# Mutations in a minibinder against CmoB

The target was tRNA 5-methoxyuridine(34)/uridine 5-oxyacetic acid(34) synthase CmoB, from Pseudomonadota.

Target sequence: MFYHRRSPIEHLLALKDCLVKGGELVLETLVVEGDQHQVLVPEDRYAQMRNVWFLPSVPALELWLRRAGFSDVRCVDVSVTSVEEQRGTEWMKYQSLSDFLDPTDHSKTIEGLPAPIRAVIVAKK

Starting binder sequence: QPEMMIIVFDGYFPNDPETTEKSVEKVARYLLEKVKEGKFKQILILVNLADGKIIEASNIKDLKKKLRENLPNMSPGDRIVAKMFLEVLQ

All structures and binding effects described here were computed, and none was measured.

## Round 1: phenylalanine 13 to tyrosine, proline 17 to aspartate

Predicted affinity decreased with these two binder mutations, so the starting design remained the incumbent. The binder's loop residue Phe13 had rested against target Leu30, Ala47 and Met49, whereas tyrosine touched Leu30 and Arg118. In the binder's first helix, aspartate lost the contact that Pro17 had made with target Trp91. Both mutations added polarity beside nonpolar surfaces, and either may have been costly.

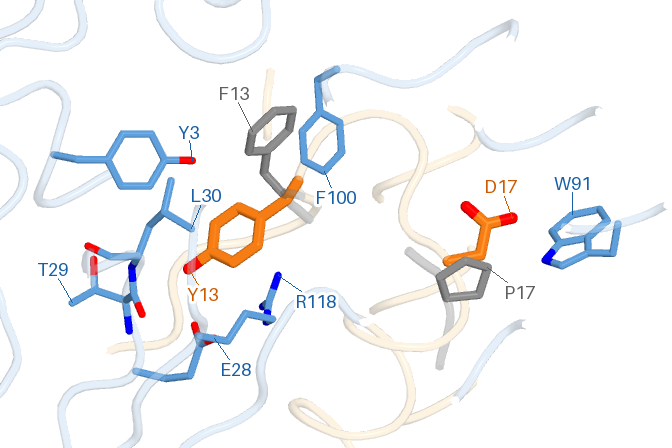
Binder phenylalanine 13 to tyrosine and proline 17 to aspartate, with old side chains gray, new ones orange, and target residues including Leu30, Trp91 and Arg118 blue. Throughout, dashed lines are the polar contacts of just the one model drawn; only those that persist from model to model count as bonds in the text.

## Round 2: valine 8 to aspartate, glycine 11 to tryptophan

The calculation strongly disfavored this pair. Position 8, in the binder's first strand, kept its backbone hydrogen bonds to target Val26 and Glu28 but now placed a carboxylate against target Leu15 and Leu27. A new hydrogen bond to target His11 probably could not repay the cost of stripping water from that charge. Binder Trp11 only grazed the target and lost glycine's backbone hydrogen bond to target Arg118.

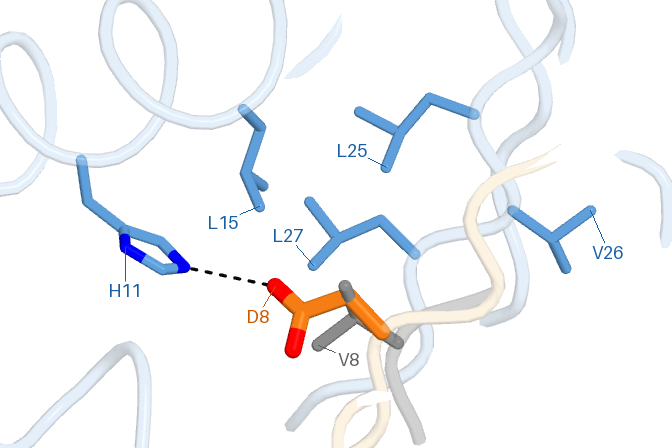
Binder valine 8 to aspartate, with target His11, Leu15 and Leu27.

## Round 3: tyrosine 12 to leucine, valine 27 to methionine

This variant was expected to be a much weaker binder than the incumbent. Binder loop position 12 made little target contact with either side chain. Met27, like valine, lay against target Glu28 and Val120, but along the same binder helix Thr19 lost its packing with target Arg118, and Ser23 with target Glu28. The longer methionine may have displaced the helix.

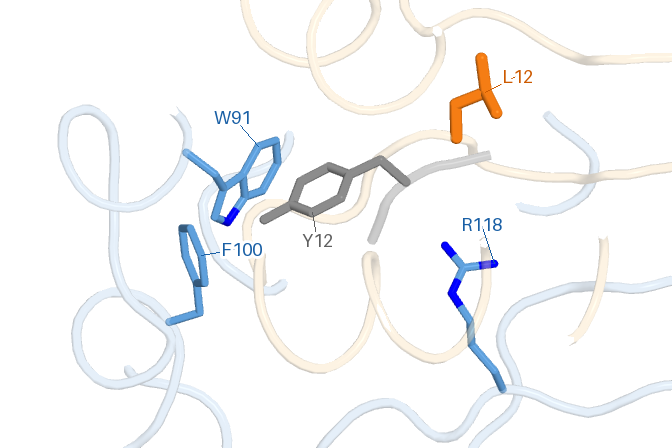
Binder tyrosine 12 to leucine, with target Trp91, Phe100 and Arg118.

## Round 4: phenylalanine 13 to proline, isoleucine 80 to methionine

Predicted affinity fell, and neither mutation was kept. Binder Pro13 reached target Leu30 but not Ala47 or Met49, and binder Gly11 lost its hydrogen bond to target Arg118, suggesting that proline reshaped the loop. Met80, in the binder's third helix, made fuller contact with target Trp91 than isoleucine had, without rescuing the pair.

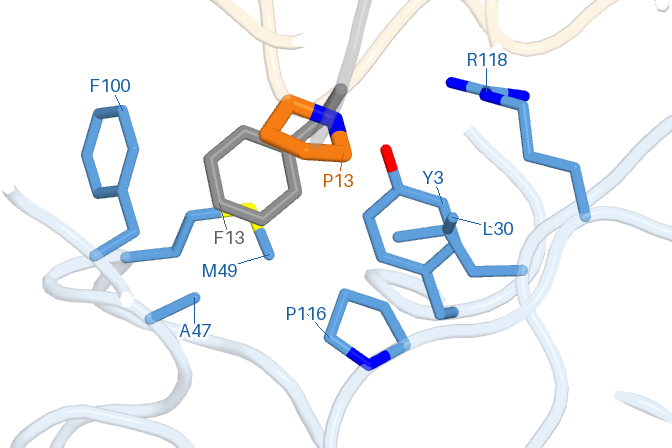
Binder phenylalanine 13 to proline, with target Leu30, Ala47 and Met49.

## Round 5: serine 23 to histidine, asparagine 48 to isoleucine

These mutations were heavily disfavored by the calculation. In the incumbent, Ser23 on the first helix hydrogen-bonded to target Glu28, and Asn48 on the second strand touched target Met1. The variant could not be placed reliably on the target, so its contacts offered no explanation. Crowding by the larger histidine was one possibility.

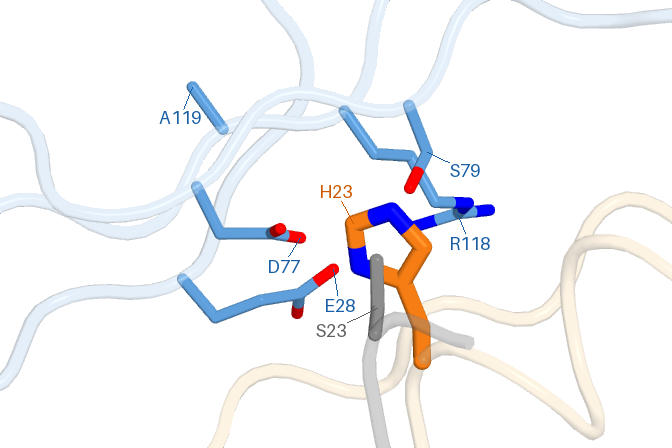
Binder serine 23 to histidine, with target Glu28, Ser79 and Arg118.

## Round 6: aspartate 10 to valine, proline 17 to valine

A large decrease in predicted affinity followed. Asp10, just past the binder's first strand, had formed hydrogen bonds with target Phe2, Glu28, Thr29 and Arg118. Valine, whose side chain cannot hydrogen-bond, kept only a backbone bond to target Glu28 and contact with Met1. Binder Val17 still touched target Trp91 and added Tyr94, so the lost polar network seemed the likelier cause.

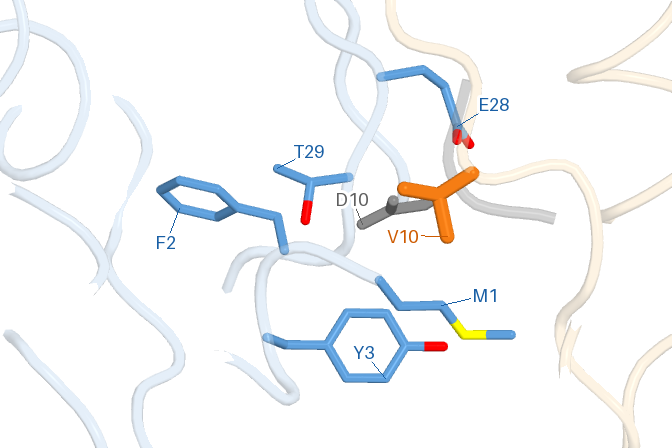
Binder aspartate 10 to valine, with target Met1, Phe2, Glu28 and Thr29.

## Round 7: phenylalanine 13 to alanine, asparagine 48 to leucine

The resulting design was expected to bind far more weakly. Binder Ala13 lost the ring's contacts with target Leu30, Ala47 and Met49, presumably because a methyl group was too short. Binder Leu48 preserved the contact with target Met1. Elsewhere, binder Val8 parted from target Leu15, and binder Asp10 from target Phe2.

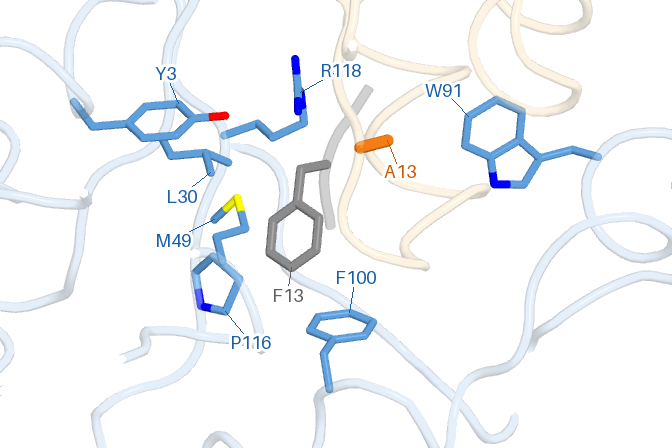
Binder phenylalanine 13 to alanine, with target Leu30, Met49 and Arg118.

## Round 8: glutamate 3 to phenylalanine, asparagine 15 to arginine

Predicted affinity increased, and this variant became the incumbent. On the binder's first strand, Glu3 had only brushed target Val20, whereas Phe3 lay against target Glu24. Binder loop residue 15 gave up target Trp91, Gln95 and Phe100 to form a salt bridge with Glu28, despite coming close to the positive Arg118. Pairing with one target acid and removing a negative charge near another could both have helped. The binder's first helix also gained contacts with target Val76, Gln86 and Trp91.

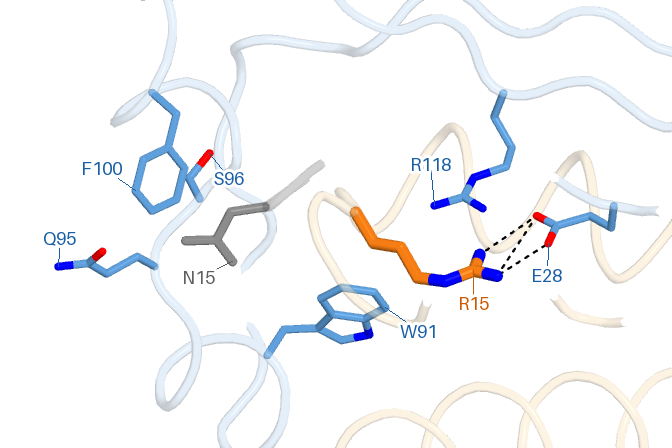
Binder asparagine 15 to arginine, with target Glu28, Trp91 and Arg118.

## Round 9: isoleucine 7 to leucine, arginine 15 to asparagine

Against the new incumbent, this pair was strongly disfavored by the calculation. Restoring binder Asn15 removed the salt bridge to target Glu28 and left a contact with Ser96. Binder Leu7 still touched target Val26, although leucine generally suits strands less well than isoleucine. The lost charge pair was a plausible cause, but its effect was not isolated.

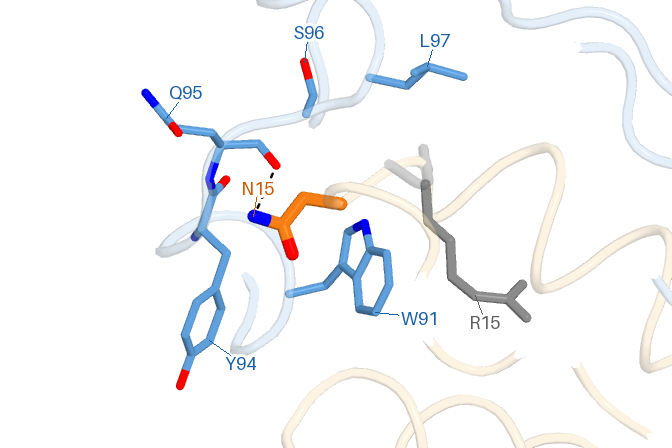
Binder arginine 15 to asparagine near target Trp91 and Ser96, with the old binder laid onto the new pose.

## Round 10: tyrosine 12 to phenylalanine, tyrosine 30 to tryptophan

Predicted affinity dropped sharply. Tyr30, on the binder's first helix, had hydrogen-bonded to target Glu24 and Arg74 while lying against Val26 and Val122. Tryptophan lost both bonds and the Val122 contact, suggesting that this site suited a ring tipped with a hydroxyl. Binder Phe12 made closer contact with target Met1, but any benefit was outweighed.

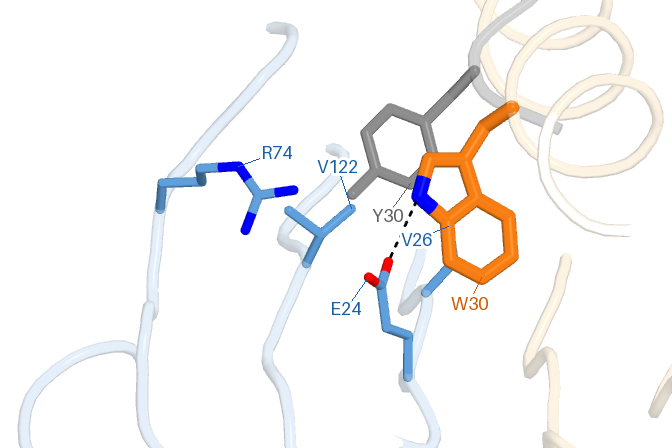
Binder tyrosine 30 to tryptophan, with target Glu24, Val26, Arg74 and Val122.

## Round 11: proline 17 to valine, valine 27 to isoleucine

Predicted affinity was essentially unchanged, and the incumbent stayed. Binder Val17 kept target Trp91 while exchanging Gln86 for Arg87 and Thr89. Binder Ile27 held on to target Val26 and Val120 but not Glu28. Both helix positions appeared to tolerate a similar nonpolar side chain.

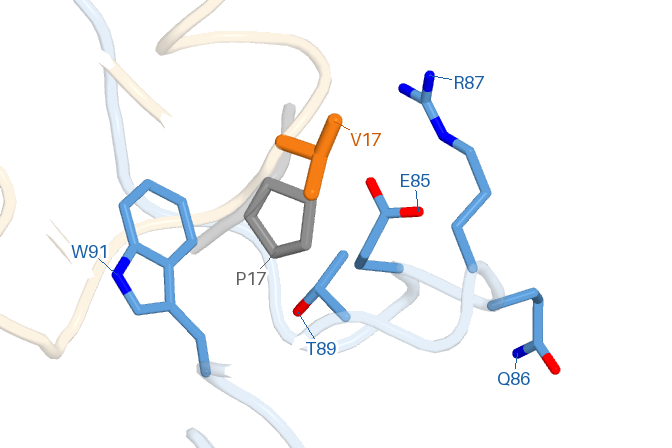
Binder proline 17 to valine, with target Gln86, Arg87, Thr89 and Trp91.

## Round 12: isoleucine 7 to threonine, glutamate 18 to aspartate

A much weaker binder was expected from these mutations. Binder Thr7 still met target Val26, and Asp18 on the first helix settled against target Ser82 and Glu85. However, binder Phe9 lost contact with target Glu28, and binder Lys34 lost its salt bridge to target Glu24. A more polar strand surface, or an acid beside target Glu85, may have contributed.

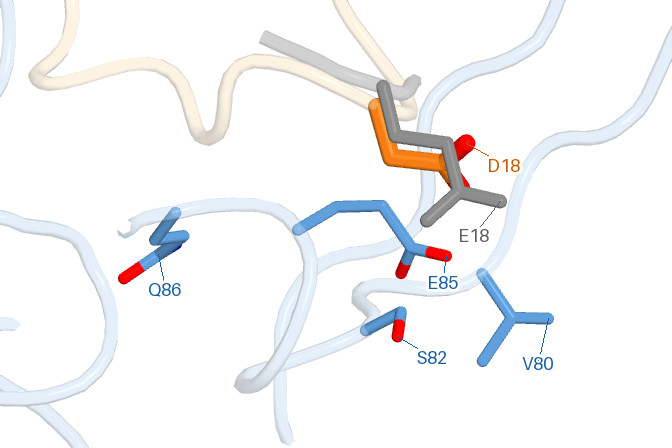
Binder glutamate 18 to aspartate, with target Ser82 and Glu85.

## Round 13: aspartate 10 to glutamate, serine 23 to threonine

The calculation disfavored this combination. Binder Glu10 retained much of aspartate's packing but lost the hydrogen bonds to target Thr29 and Arg118. Binder Thr23 hydrogen-bonded to target Ser79 instead of Glu28, and farther along that helix Tyr30 lost target Arg74 and Val122. One extra carbon at each site may have been enough to disturb the hydrogen-bond geometry.

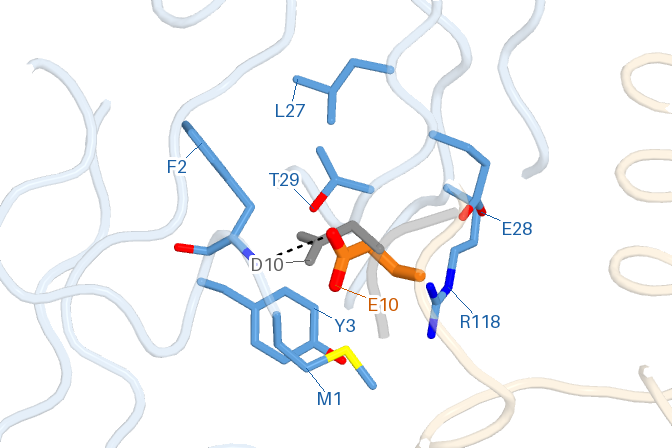
Binder aspartate 10 to glutamate, with target Phe2, Glu28, Thr29 and Arg118.

## Round 14: glycine 11 to serine, glycine 77 to glutamate

The calculation favored this pair, and both mutations were carried forward in a new incumbent. Neither Ser11 in the binder's loop nor Glu77 in its third helix touched the target consistently, so direct contacts did not explain the gain. Replacing flexible glycines may have steadied the backbone. Nearby, binder Pro14 gained contacts with target Ala47 and Pro116, and binder Asp10 gained a backbone hydrogen bond to target Glu28.

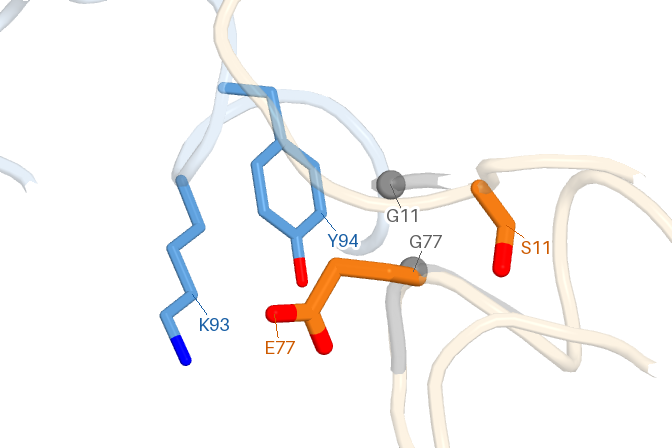
Binder glycine 11 to serine and glycine 77 to glutamate, with target Lys93 and Tyr94 and the old binder laid onto the new pose.

## Round 15: tyrosine 12 to serine, arginine 15 to methionine

Relative to the updated incumbent, predicted affinity decreased. Binder Ser12 gained contact with target Met1 and a hydrogen bond to Tyr3. The uncharged binder Met15, however, lost the salt bridge to target Glu28 and only skimmed Ser96 and Leu97. As in round 9, this pointed to a role for arginine's charge, though again alongside a second mutation.

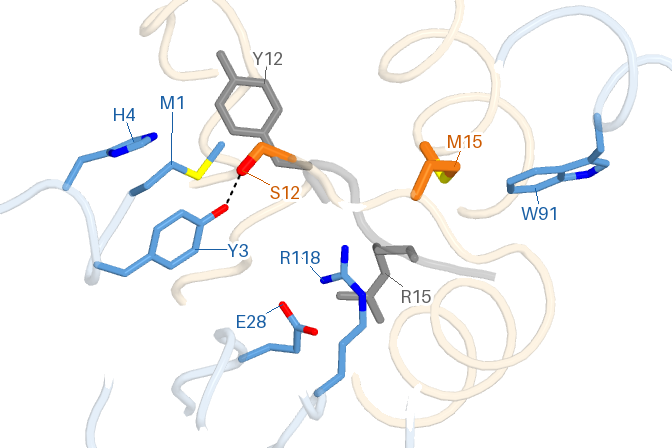
Binder tyrosine 12 to serine and arginine 15 to methionine, with target Met1, Tyr3, Glu28 and Arg118.

## Round 16: isoleucine 7 to arginine, phenylalanine 9 to tyrosine

This design was expected to be a far weaker binder. In the incumbent's first strand, Ile7 lay against target Val26 and Phe9 against target Glu28. No dependable binding arrangement emerged for the variant, so its contacts were unknown. Added charge and polarity may have disrupted the packing around the strand.

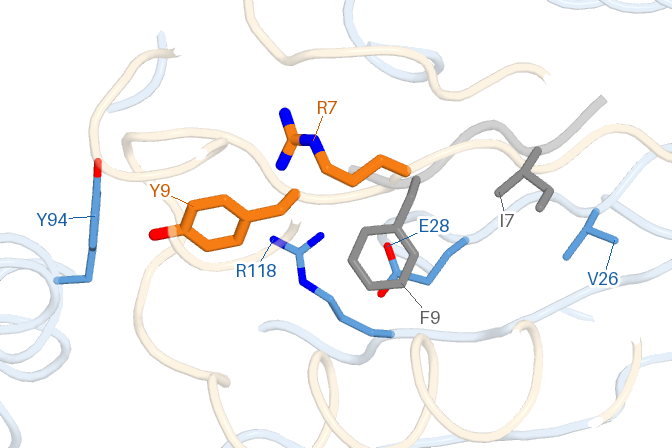
Binder isoleucine 7 to arginine and phenylalanine 9 to tyrosine near target Val26 and Glu28, with the variant laid onto the earlier design's pose.

## Round 17: phenylalanine 3 to histidine, glutamate 77 to aspartate

Predicted affinity declined, leaving the incumbent in place. Binder His3 traded phenylalanine's contact with target Glu24 for packing and a hydrogen bond at target Gly22. Binder Asp77, like glutamate, had no lasting target contact. Either the changed packing or aspartate's lower tendency to form helices could have been responsible.

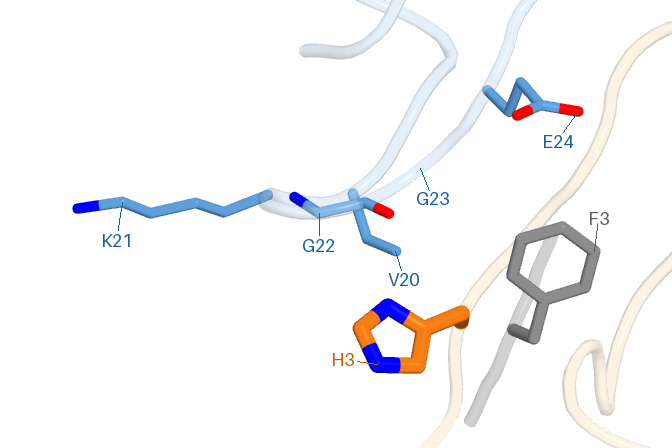
Binder phenylalanine 3 to histidine, with target Gly22 and Glu24.

## The final design

The best design overall came from round 14 and was expected to be a much stronger binder than the start. It carried glutamate 3 to phenylalanine, glycine 11 to serine, asparagine 15 to arginine and glycine 77 to glutamate, and its interface was predicted with confidence.

Final binder sequence: QPFMMIIVFDSYFPRDPETTEKSVEKVARYLLEKVKEGKFKQILILVNLADGKIIEASNIKDLKKKLRENLPNMSPEDRIVAKMFLEVLQ

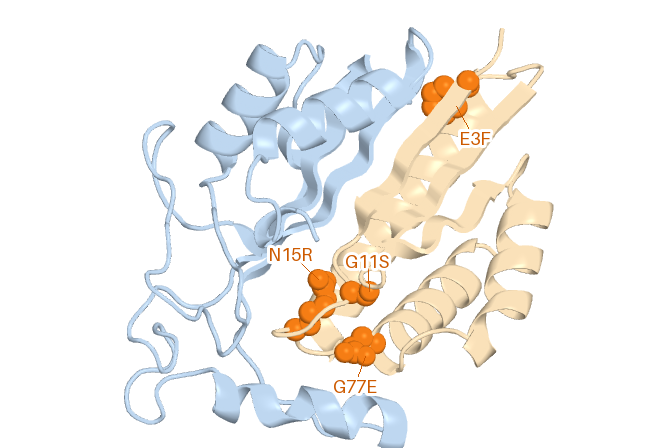
The whole final complex, with the target pale blue, the binder pale orange and the side chains that differ from the start as orange spheres.

## What the predictions favored against CmoB

The predictions favored a binder strand paired through its backbone with target Glu24, Val26 and Glu28. Its nonpolar Met4, Ile6 and Val8 covered target Leu15, Cys18, Leu19, Leu25 and Leu27, while its Ile7 and Phe9 lay over target Val26 and Glu28.

In the following binder loop, they favored the short acid Asp10 for hydrogen bonding, Phe13 for aromatic packing (finally against target Tyr94 and Phe100), and Arg15 opposite target Glu28. On the binder's first helix, they favored compact nonpolar residues at 17 and 27, serine at 23, and Tyr30 bridging target Glu24 and Arg74. Binder Phe3 and Arg15 were favored as a pair, as were Ser11 and Glu77.

Since all mutations came in pairs, individual preferences remained inferences. The changes to avoid, by these predictions, were added charge or polarity at binder positions 7 to 9, replacements for Asp10, Phe13, Arg15 or Tyr30, larger residues at 11 or 23 than serine, and a long side chain at 27.